Designing a nanobody against a YCII-related domain-containing protein

The surface this nanobody covers is a largely helical patch on a YCII-related domain-containing protein from Microbacterium sp. It takes in the end of one helix, the short loop that follows, and the face of a second helix.

Target sequence: MTTYLVLYRRPAAAPDPMADPDPQAMAEGKAAWGAWLRGAGDAVVDFGSPTFPVEPAEGPDRISGFTILQAGSRAELEWLLSTHPHRTEGSFEVHAFARPPGA

Starting nanobody sequence: QVQLVESGGRLVQTGGSLRLSCAASGDTSGISSVGWFRQAPGKEREFVAAILLDDDKTYYADSVAGRFTISRDNAKNTVALQMNSLKPEDTAIYYCAARKWISSPTAKVYWGQGTQVTVSS

Backbone model:
Amino acid sequence: MTTYLVLYRRPAAAPDPMADPDPQAMAEGKAAWGAWLRGAGDAVVDFGSPTFPVEPAEGPDRISGFTILQAGSRAELEWLLSTHPHRTEGSFEVHAFARPPGA
Amino acid sequence: QVQLVESGGRLVQTGGSLRLSCAASGDTSGISSVGWFRQAPGKEREFVAAILLDDDKTYYADSVAGRFTISRDNAKNTVALQMNSLKPEDTAIYYCAARKWISSPTAKVYWGQGTQVTVSS
Repeated sequence: MTTYLVLYRRPAAAPDPMADPDPQAMAEGKAAWGAWLRGAGDAVVDFGSPTFPVEPAEGPDRISGFTILQAGSRAELEWLLSTHPHRTEGSFEVHAFARPPGA
Repeated sequence: QVQLVESGGRLVQTGGSLRLSCAASGDTSGISSVGWFRQAPGKEREFVAAILLDDDKTYYADSVAGRFTISRDNAKNTVALQMNSLKPEDTAIYYCAARKWISSPTAKVYWGQGTQVTVSS
């Protein structure tokens, strides 16, 4: 069992959906994320949070949020992410947790 | 508990087609998704395809996109993997797996025993 920090990324030029919200699109997104969360179960260590850059983002993408997941293998992690609704809006940046010093 | 049994693996020639089947038995309530995986000798197990049982959306690894199709047969309580345009690189043991929601937030992964696919050049 390995724990992963997963950063949600999206194009830096993409509009902020909260600046002009569409109630139907927001409801559909909430439903899709809820369904994914139910299917993922205890693979979700921390549901995470949306984030905004404190300094202007550099490059074509920005981080838009995070989650912390656990999986028994990289293949299982790929399964979780391949079915995640964020895949239609952007990409994932994945980092495995390192063992603490002195462990 | 859930038992998964793969079938349909065999020897085929390059360019051939093969259909794998994954049958689920036992307490199959709460299965949210089914995936196919493969493992070649000396390599790590890799993701191949998945289907979500709520809406039948399908997902594929890049290496098989356009050649493989995952599908569901509700009448037979099975999930199939249609494999077309097979290459020697597709030679592996193929496993199906099911994610089952046990109770919030607990979900569990169940694995089949695997079926051998061999693609000869």

On the target, the first helix contributes R38, G39 and A40, the loop G41, D42 and A43, and the second helix residues from R74 to T83. Numbering runs sequentially along each chain and follows no antibody scheme. All structures and outcomes here are computed, and none has been confirmed by experiment. Each variant is built on the current lead, the best design so far, and compared with it.

The first variant combines Y59F in the binder's CDR2 with P105F and A107D in CDR3. The starting design has no reliable pose on the target, so the original residues have no known partners. Predicted affinity following Y59F/P105F/A107D turns out lower. The variant also lacks a reliable pose, leaving no contacts to explain the drop, and the starting design remains the current lead.

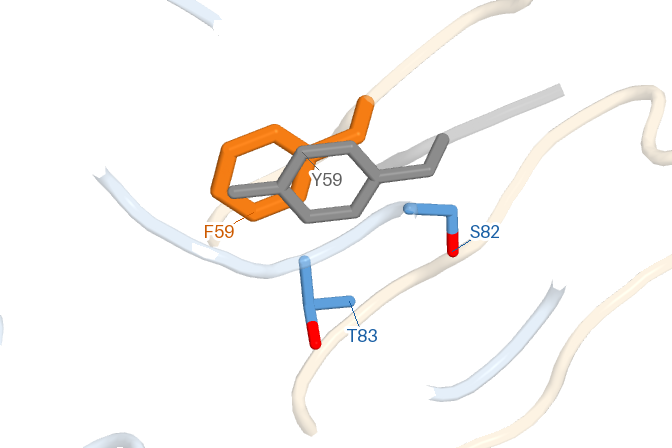
Y59F near target S82 and T83, with the old side chain gray, the new one orange and target residues blue. The close-ups each come from a single predicted structure, whose polar contacts are dashed; the text goes by what most predictions agree on, which may be fewer bonds.

Y59F alone removes just the hydroxyl from that CDR2 tyrosine, whose partners are still undefined. Carrying Y59F, the binder is predicted to interact more weakly than the current lead. Again no dependable pose emerges, so the cost has no structural explanation.

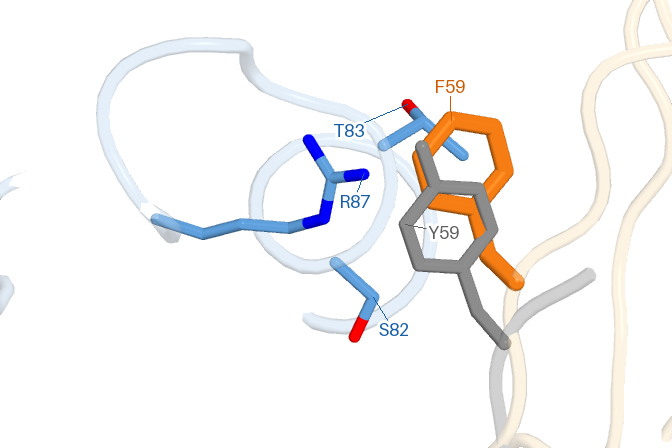
Y59F with target S82, T83 and R87.

W101F shrinks a CDR3 tryptophan, also without defined contacts, to a single ring. If this substitution is made, binding is likely to be far better. A confident pose appears, with F101 resting on target G39 and G41. Glycines have no side chain, so a flat ring can lie close against their backbone, and phenylalanine plausibly fits where the larger indole does not. The W101F design becomes the current lead.

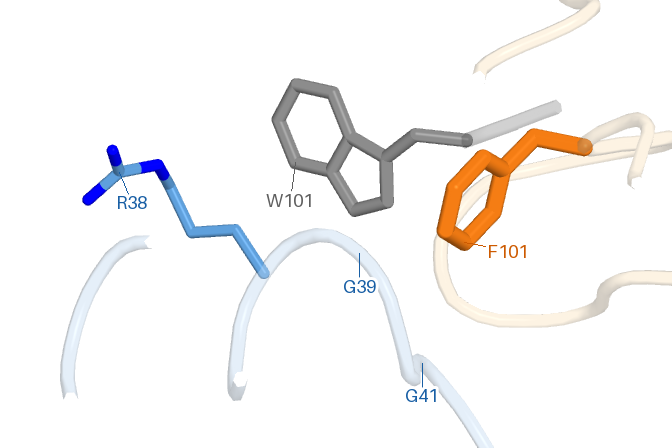
W101F with target R38, G39 and G41.

R99Q replaces a CDR3 arginine that hydrogen-bonds to the backbone of target G39 and A40 and packs against A40 and W79. Note that R99Q is expected to weaken the complex greatly. The variant has no reliable pose. Helix ends expose backbone carbonyls that suit a positively charged hydrogen-bond donor, and the shorter, neutral glutamine probably cannot serve them while also lying against W79.

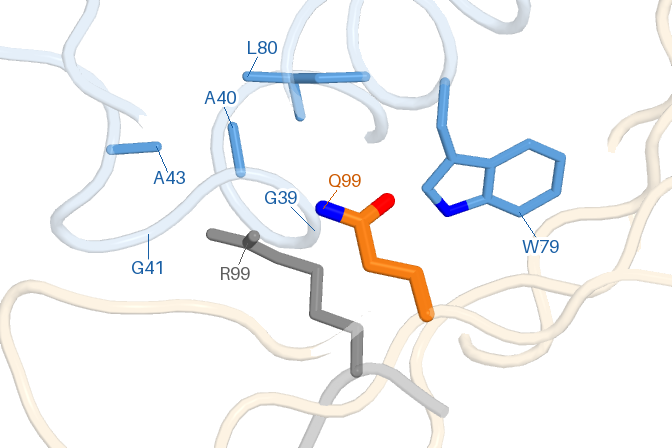
R99Q with target G39, A40, G41, A43, W79 and L80.

A97W/P105N alters two CDR3 residues. A97 sits against target W79, while P105 rests on G41 and shares a backbone-to-backbone hydrogen bond with D42. Modelled affinity following the pair turns out much lower, and the pose becomes uncertain. Tryptophan may crowd W79, or losing proline may loosen the loop, but the two effects cannot be separated.

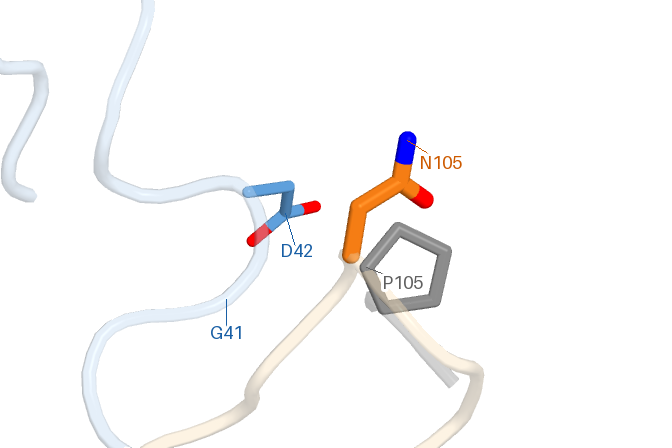
P105N laid onto the earlier design's pose, with target G41 and D42.

Y59E/R99A puts an acid in place of the tyrosine, now seen against target T83, and trims the arginine that links G39, A40 and W79. Carrying both, the binder forms a far weaker predicted interaction than the current lead. No pose can be trusted. Alanine cannot make the arginine's side-chain hydrogen bonds, which may be explanation enough, although Y59E could contribute.

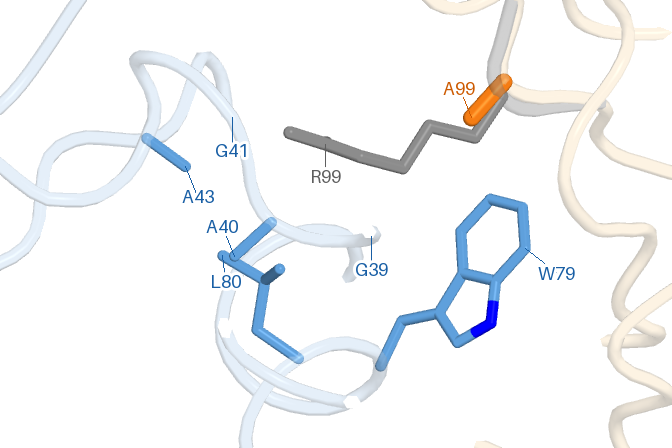
R99A laid onto the earlier design's pose, with target G39, A40, G41, A43, W79 and L80.

Y59F now returns in the F101 background, where the tyrosine touches target T83. If it is made here, binding is likely to be poorer. F59 still packs against T83, so the contacts do not explain the loss. The hydroxyl appears to be useful, though no hydrogen bond from it to the target is seen.

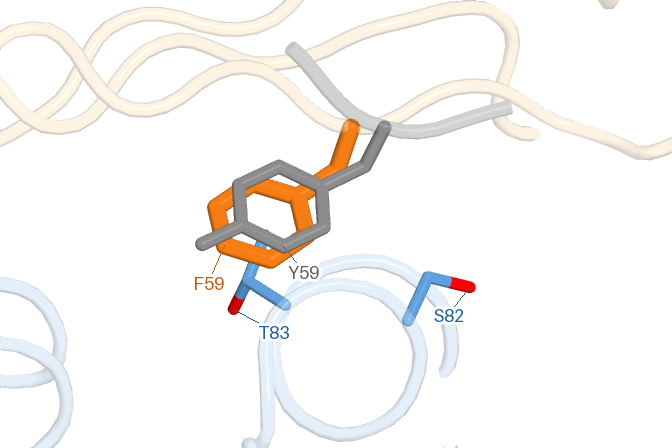
Y59F with target S82 and T83.

Y59N/R99K/F101Q changes the binder's ring on target T83, its arginine at G39, A40 and W79, and its ring on G39 and G41. The combination is expected to weaken the complex severely, and it yields no dependable pose. Lysine preserves the positive charge, but with two aromatic rings removed as well, this is no clean test of whether charge suffices.

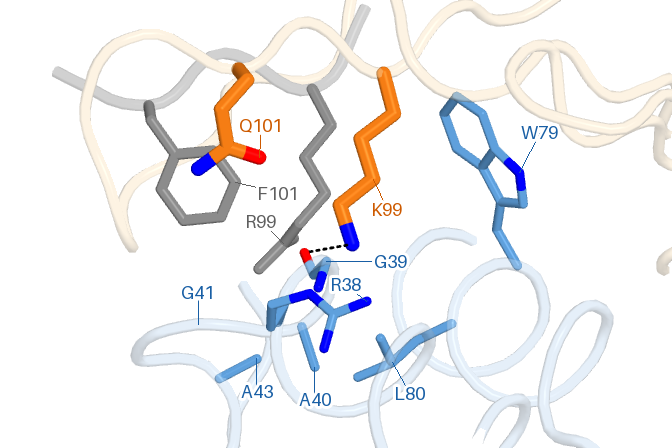
R99K and F101Q with target R38, G39, A40, G41, A43, W79 and L80.

S33V/Y59F/P105I involves a CDR1 serine that grazes target W79, the tyrosine on T83, and the proline at G41 and D42. Predicted affinity following these substitutions turns out far lower, with no reliable pose. Y59F alone costs less and keeps the pose, which suggests that one or both of the added branched side chains do further harm.

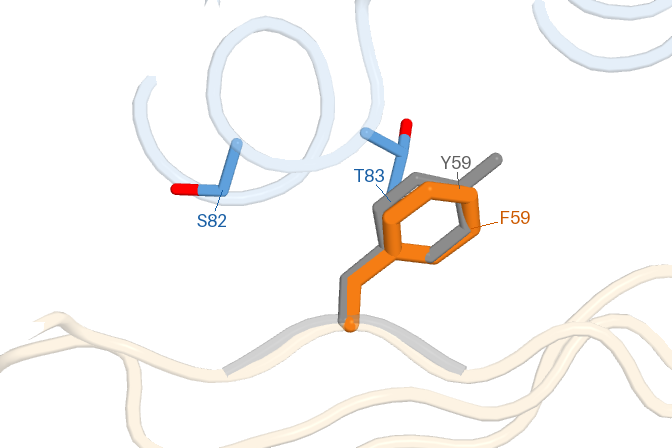
Y59F laid onto the earlier design's pose, with target S82 and T83.

R99N offers a short amide in place of the arginine that bonds to the target's G39 and A40 backbone and leans on W79. Carrying R99N, the binder is predicted to hold the target much more weakly than the current lead. The pose is no longer defined. As with glutamine, being able to donate hydrogen bonds seems insufficient without arginine's reach and charge.

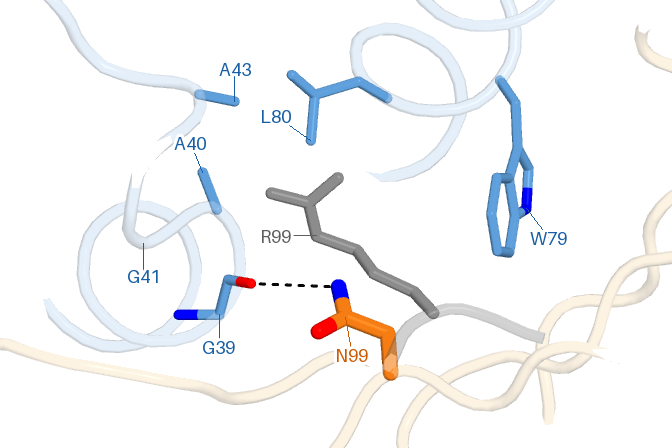
R99N with target G39, A40, G41, A43, W79 and L80.

F101H swaps the ring lying on target G39 and G41 for a smaller, polar one. If F101H is made, binding is likely to be far poorer. H101 instead packs against R38 and hydrogen-bonds to its backbone. Binder L52 gains contact with T83, but P105 loses both its packing on G41 and its bond to D42. The polar ring apparently draws CDR3 away from the target loop, a reminder that a new hydrogen bond can come with a net loss.

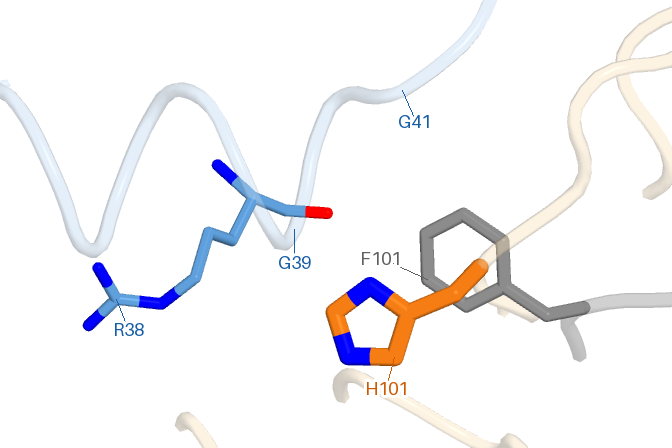
F101H with target R38, G39 and G41.

F101Y adds a hydroxyl to the same ring over G39 and G41. Note that this is expected to weaken the complex. Y101 also moves to target R38. Binder L52 picks up T83 and Y59 picks up S82, while R99 loses its bonds to G39 and A40 and its packing on A40. Taken with tryptophan and histidine, this suggests that the glycine patch prefers a wholly nonpolar ring of moderate size.

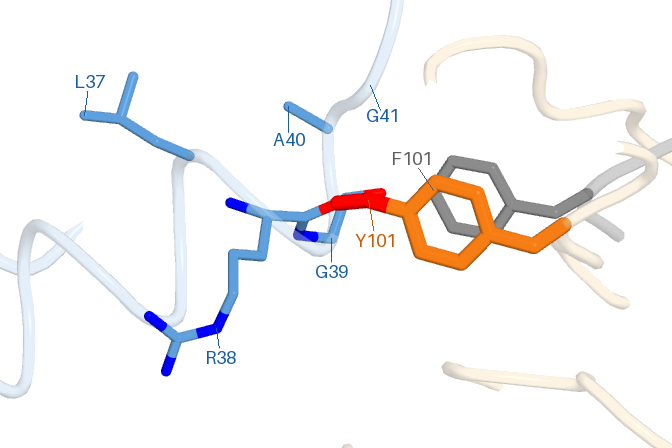
F101Y with target L37, R38, G39, A40 and G41.

Y59W/R99L enlarges the ring on target T83 and puts a hydrophobic residue where arginine meets G39, A40 and W79. Computed affinity following this pair turns out much lower, and no trustworthy pose remains. Leucine might pack against W79, but its side chain cannot bond to the target backbone. The effect of Y59W itself is unresolved.

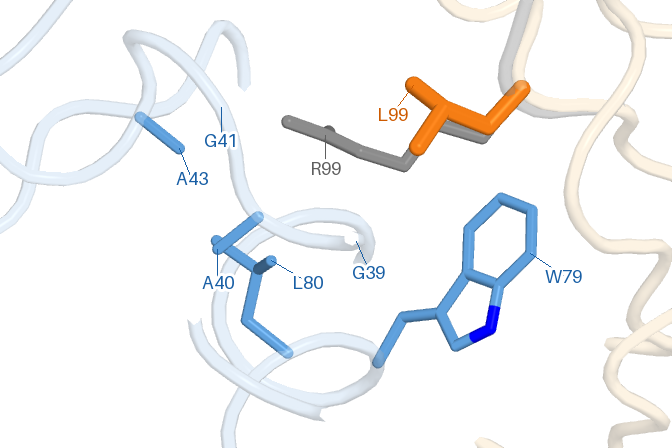
R99L laid onto the earlier design's pose, with target G39, A40, G41, A43, W79 and L80.

V34T/R99M/V109R alters three neighbors of target W79. V34 in CDR1 only brushes it, R99 packs there while bonding to G39 and A40, and V109 in CDR3 touches both W79 and E76. Carrying all three, the binder forms a far weaker modelled interaction than the current lead, without a reliable pose. Methionine has length but no comparable donor group, and any attraction between R109 and E76 evidently fails to offset the combined changes.

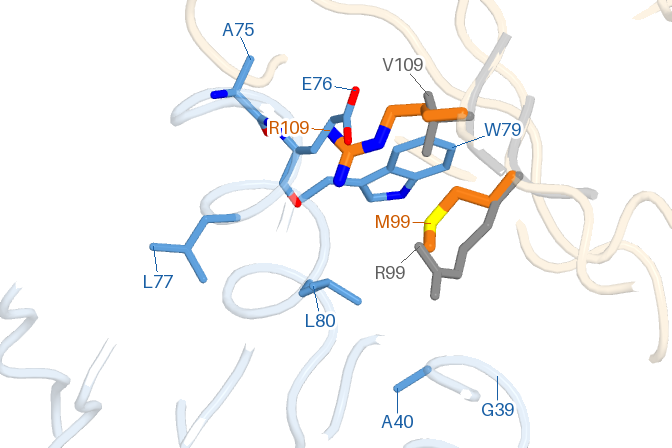
R99M and V109R laid onto the earlier design's pose, with target G39, A40, A75, E76, L77, W79 and L80.

V109A, on its own, shortens the valine that contacts target E76 and W79. If it is made, binding is likely to be much poorer. The pose becomes unreliable. Valine's branched side chain probably fills space against the helix or helps hold CDR3 in shape, and a lone methyl group may do neither.

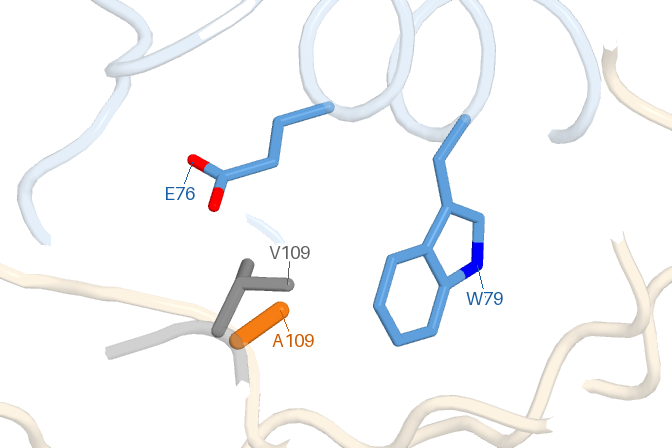
V109A with target E76 and W79.

R99H tries an imidazole in place of the arginine spanning target G39, A40 and W79. The substitution is expected to weaken the complex sharply, and no confident pose results. Histidine is shorter and mostly neutral, so it probably shares the limitations of the two amides. The current lead still differs from the start only by W101F.

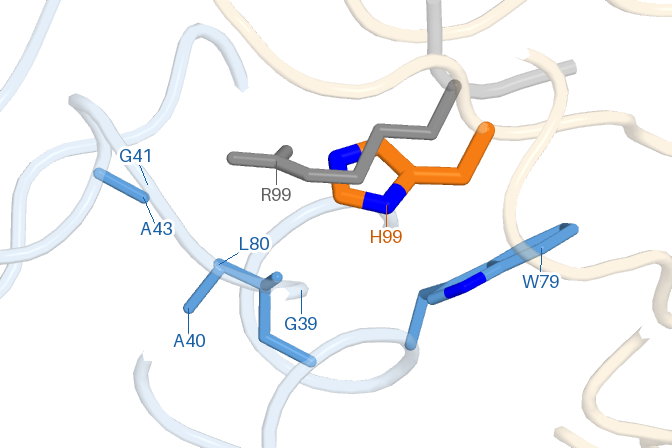
R99H with target G39, A40, G41, A43, W79 and L80.

S33D/L53M/A107V touches all three CDRs. S33 grazes target W79, L53 has no consistent target partner, and A107 just reaches D42. Predicted affinity following these substitutions turns out higher. D33 packs against W79 and hydrogen-bonds to it, V107 makes a backbone hydrogen bond to D42, and M53 still has no steady contact. Meanwhile R99 stops packing on A40, and V109 on W79. The new bonds may outweigh those losses, though no single substitution can be credited. All three carry forward into the new current lead.

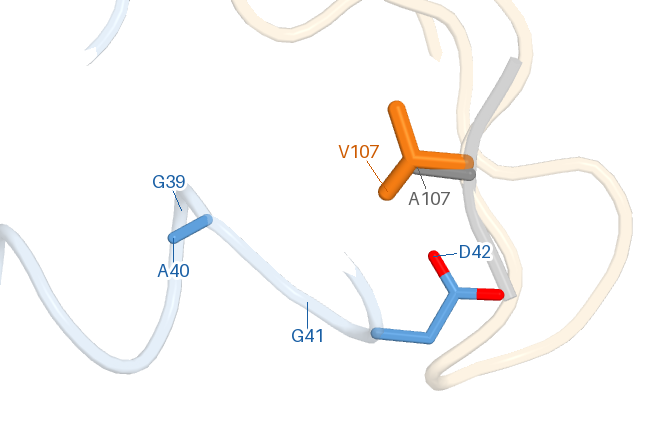
A107V with target G39, A40, G41 and D42.

S32N/D33S changes a CDR1 serine at the fringe of target G39 and reverts the aspartate that bonds to and packs against W79. Carrying this pair, the binder is predicted to interact more strongly than the current lead. N32 still only skims G39, and S33 keeps both interactions with W79, so that hydrogen bond does not require aspartate. Removing a charge from beside the indole may help, but the unchanged contacts do not explain the gain or show which substitution provides it. This variant becomes the current lead.

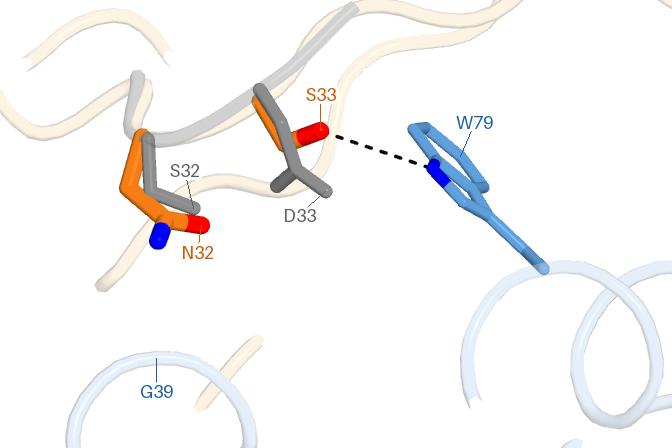
D33S and S32N with target G39 and W79.

N32Y places a large ring where the asparagine lightly touches target G39. If N32Y is made, binding is likely to be poorer. Y32 does pack against G39, so the added contact does not account for the result. Its bulk may be awkward beside a glycine that binder R99 and F101 already engage. N32 is retained.

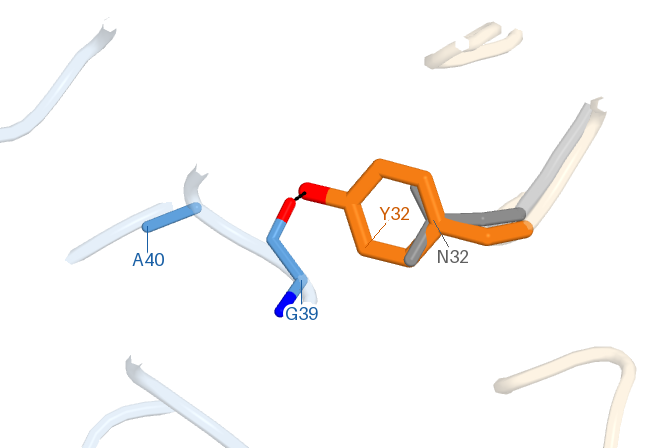
N32Y with target G39 and A40.

The best design overall carries S32N/L53M/W101F/A107V. It has a confidently modelled interface and is predicted to bind far better than the starting nanobody.

Final nanobody sequence: QVQLVESGGRLVQTGGSLRLSCAASGDTSGINSVGWFRQAPGKEREFVAAILMDDDKTYYADSVAGRFTISRDNAKNTVALQMNSLKPEDTAIYYCAARKFISSPTVKVYWGQGTQVTVSS

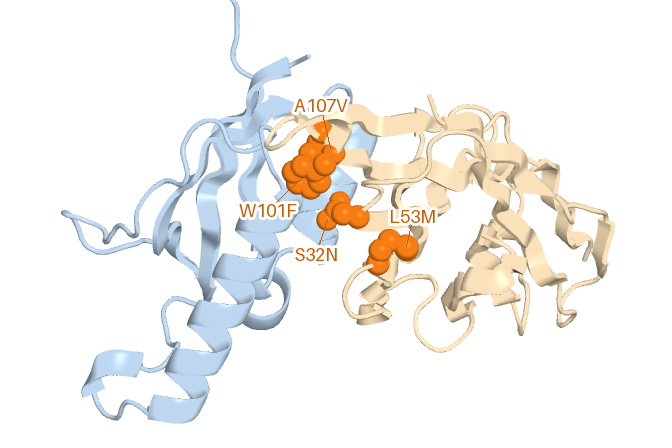
The whole final complex, with the target pale blue, the binder pale orange and side chains that differ from the start as orange spheres.

At the target's first helix and loop, the predictions favor a precisely arranged CDR3. Binder position 101 wants phenylalanine lying on G39 and G41, and position 99 wants arginine bonding to the G39 and A40 backbone while packing against W79. P105 and V107 add backbone hydrogen bonds to D42, although neither position was varied alone.

Along the second helix, the predictions favor enclosing target W79 with small residues at binder positions 33 and 97, serine supplying a hydrogen bond, while keeping valine at 109 against E76 and tyrosine at 59 against T83. The binder's framework, never varied here, completes the surface: F37 covers A75 and W79, R45 touches A75, F47 meets E78, W79 and S82, and W111 packs against A75 and hydrogen-bonds to E76.

The predictions argue against replacing R99, using a larger or more polar ring at 101, trimming V109 to alanine, removing the Y59 hydroxyl, or placing tyrosine at 32. They favor preserving the fit around the target's glycines and W79 over simply adding contacts.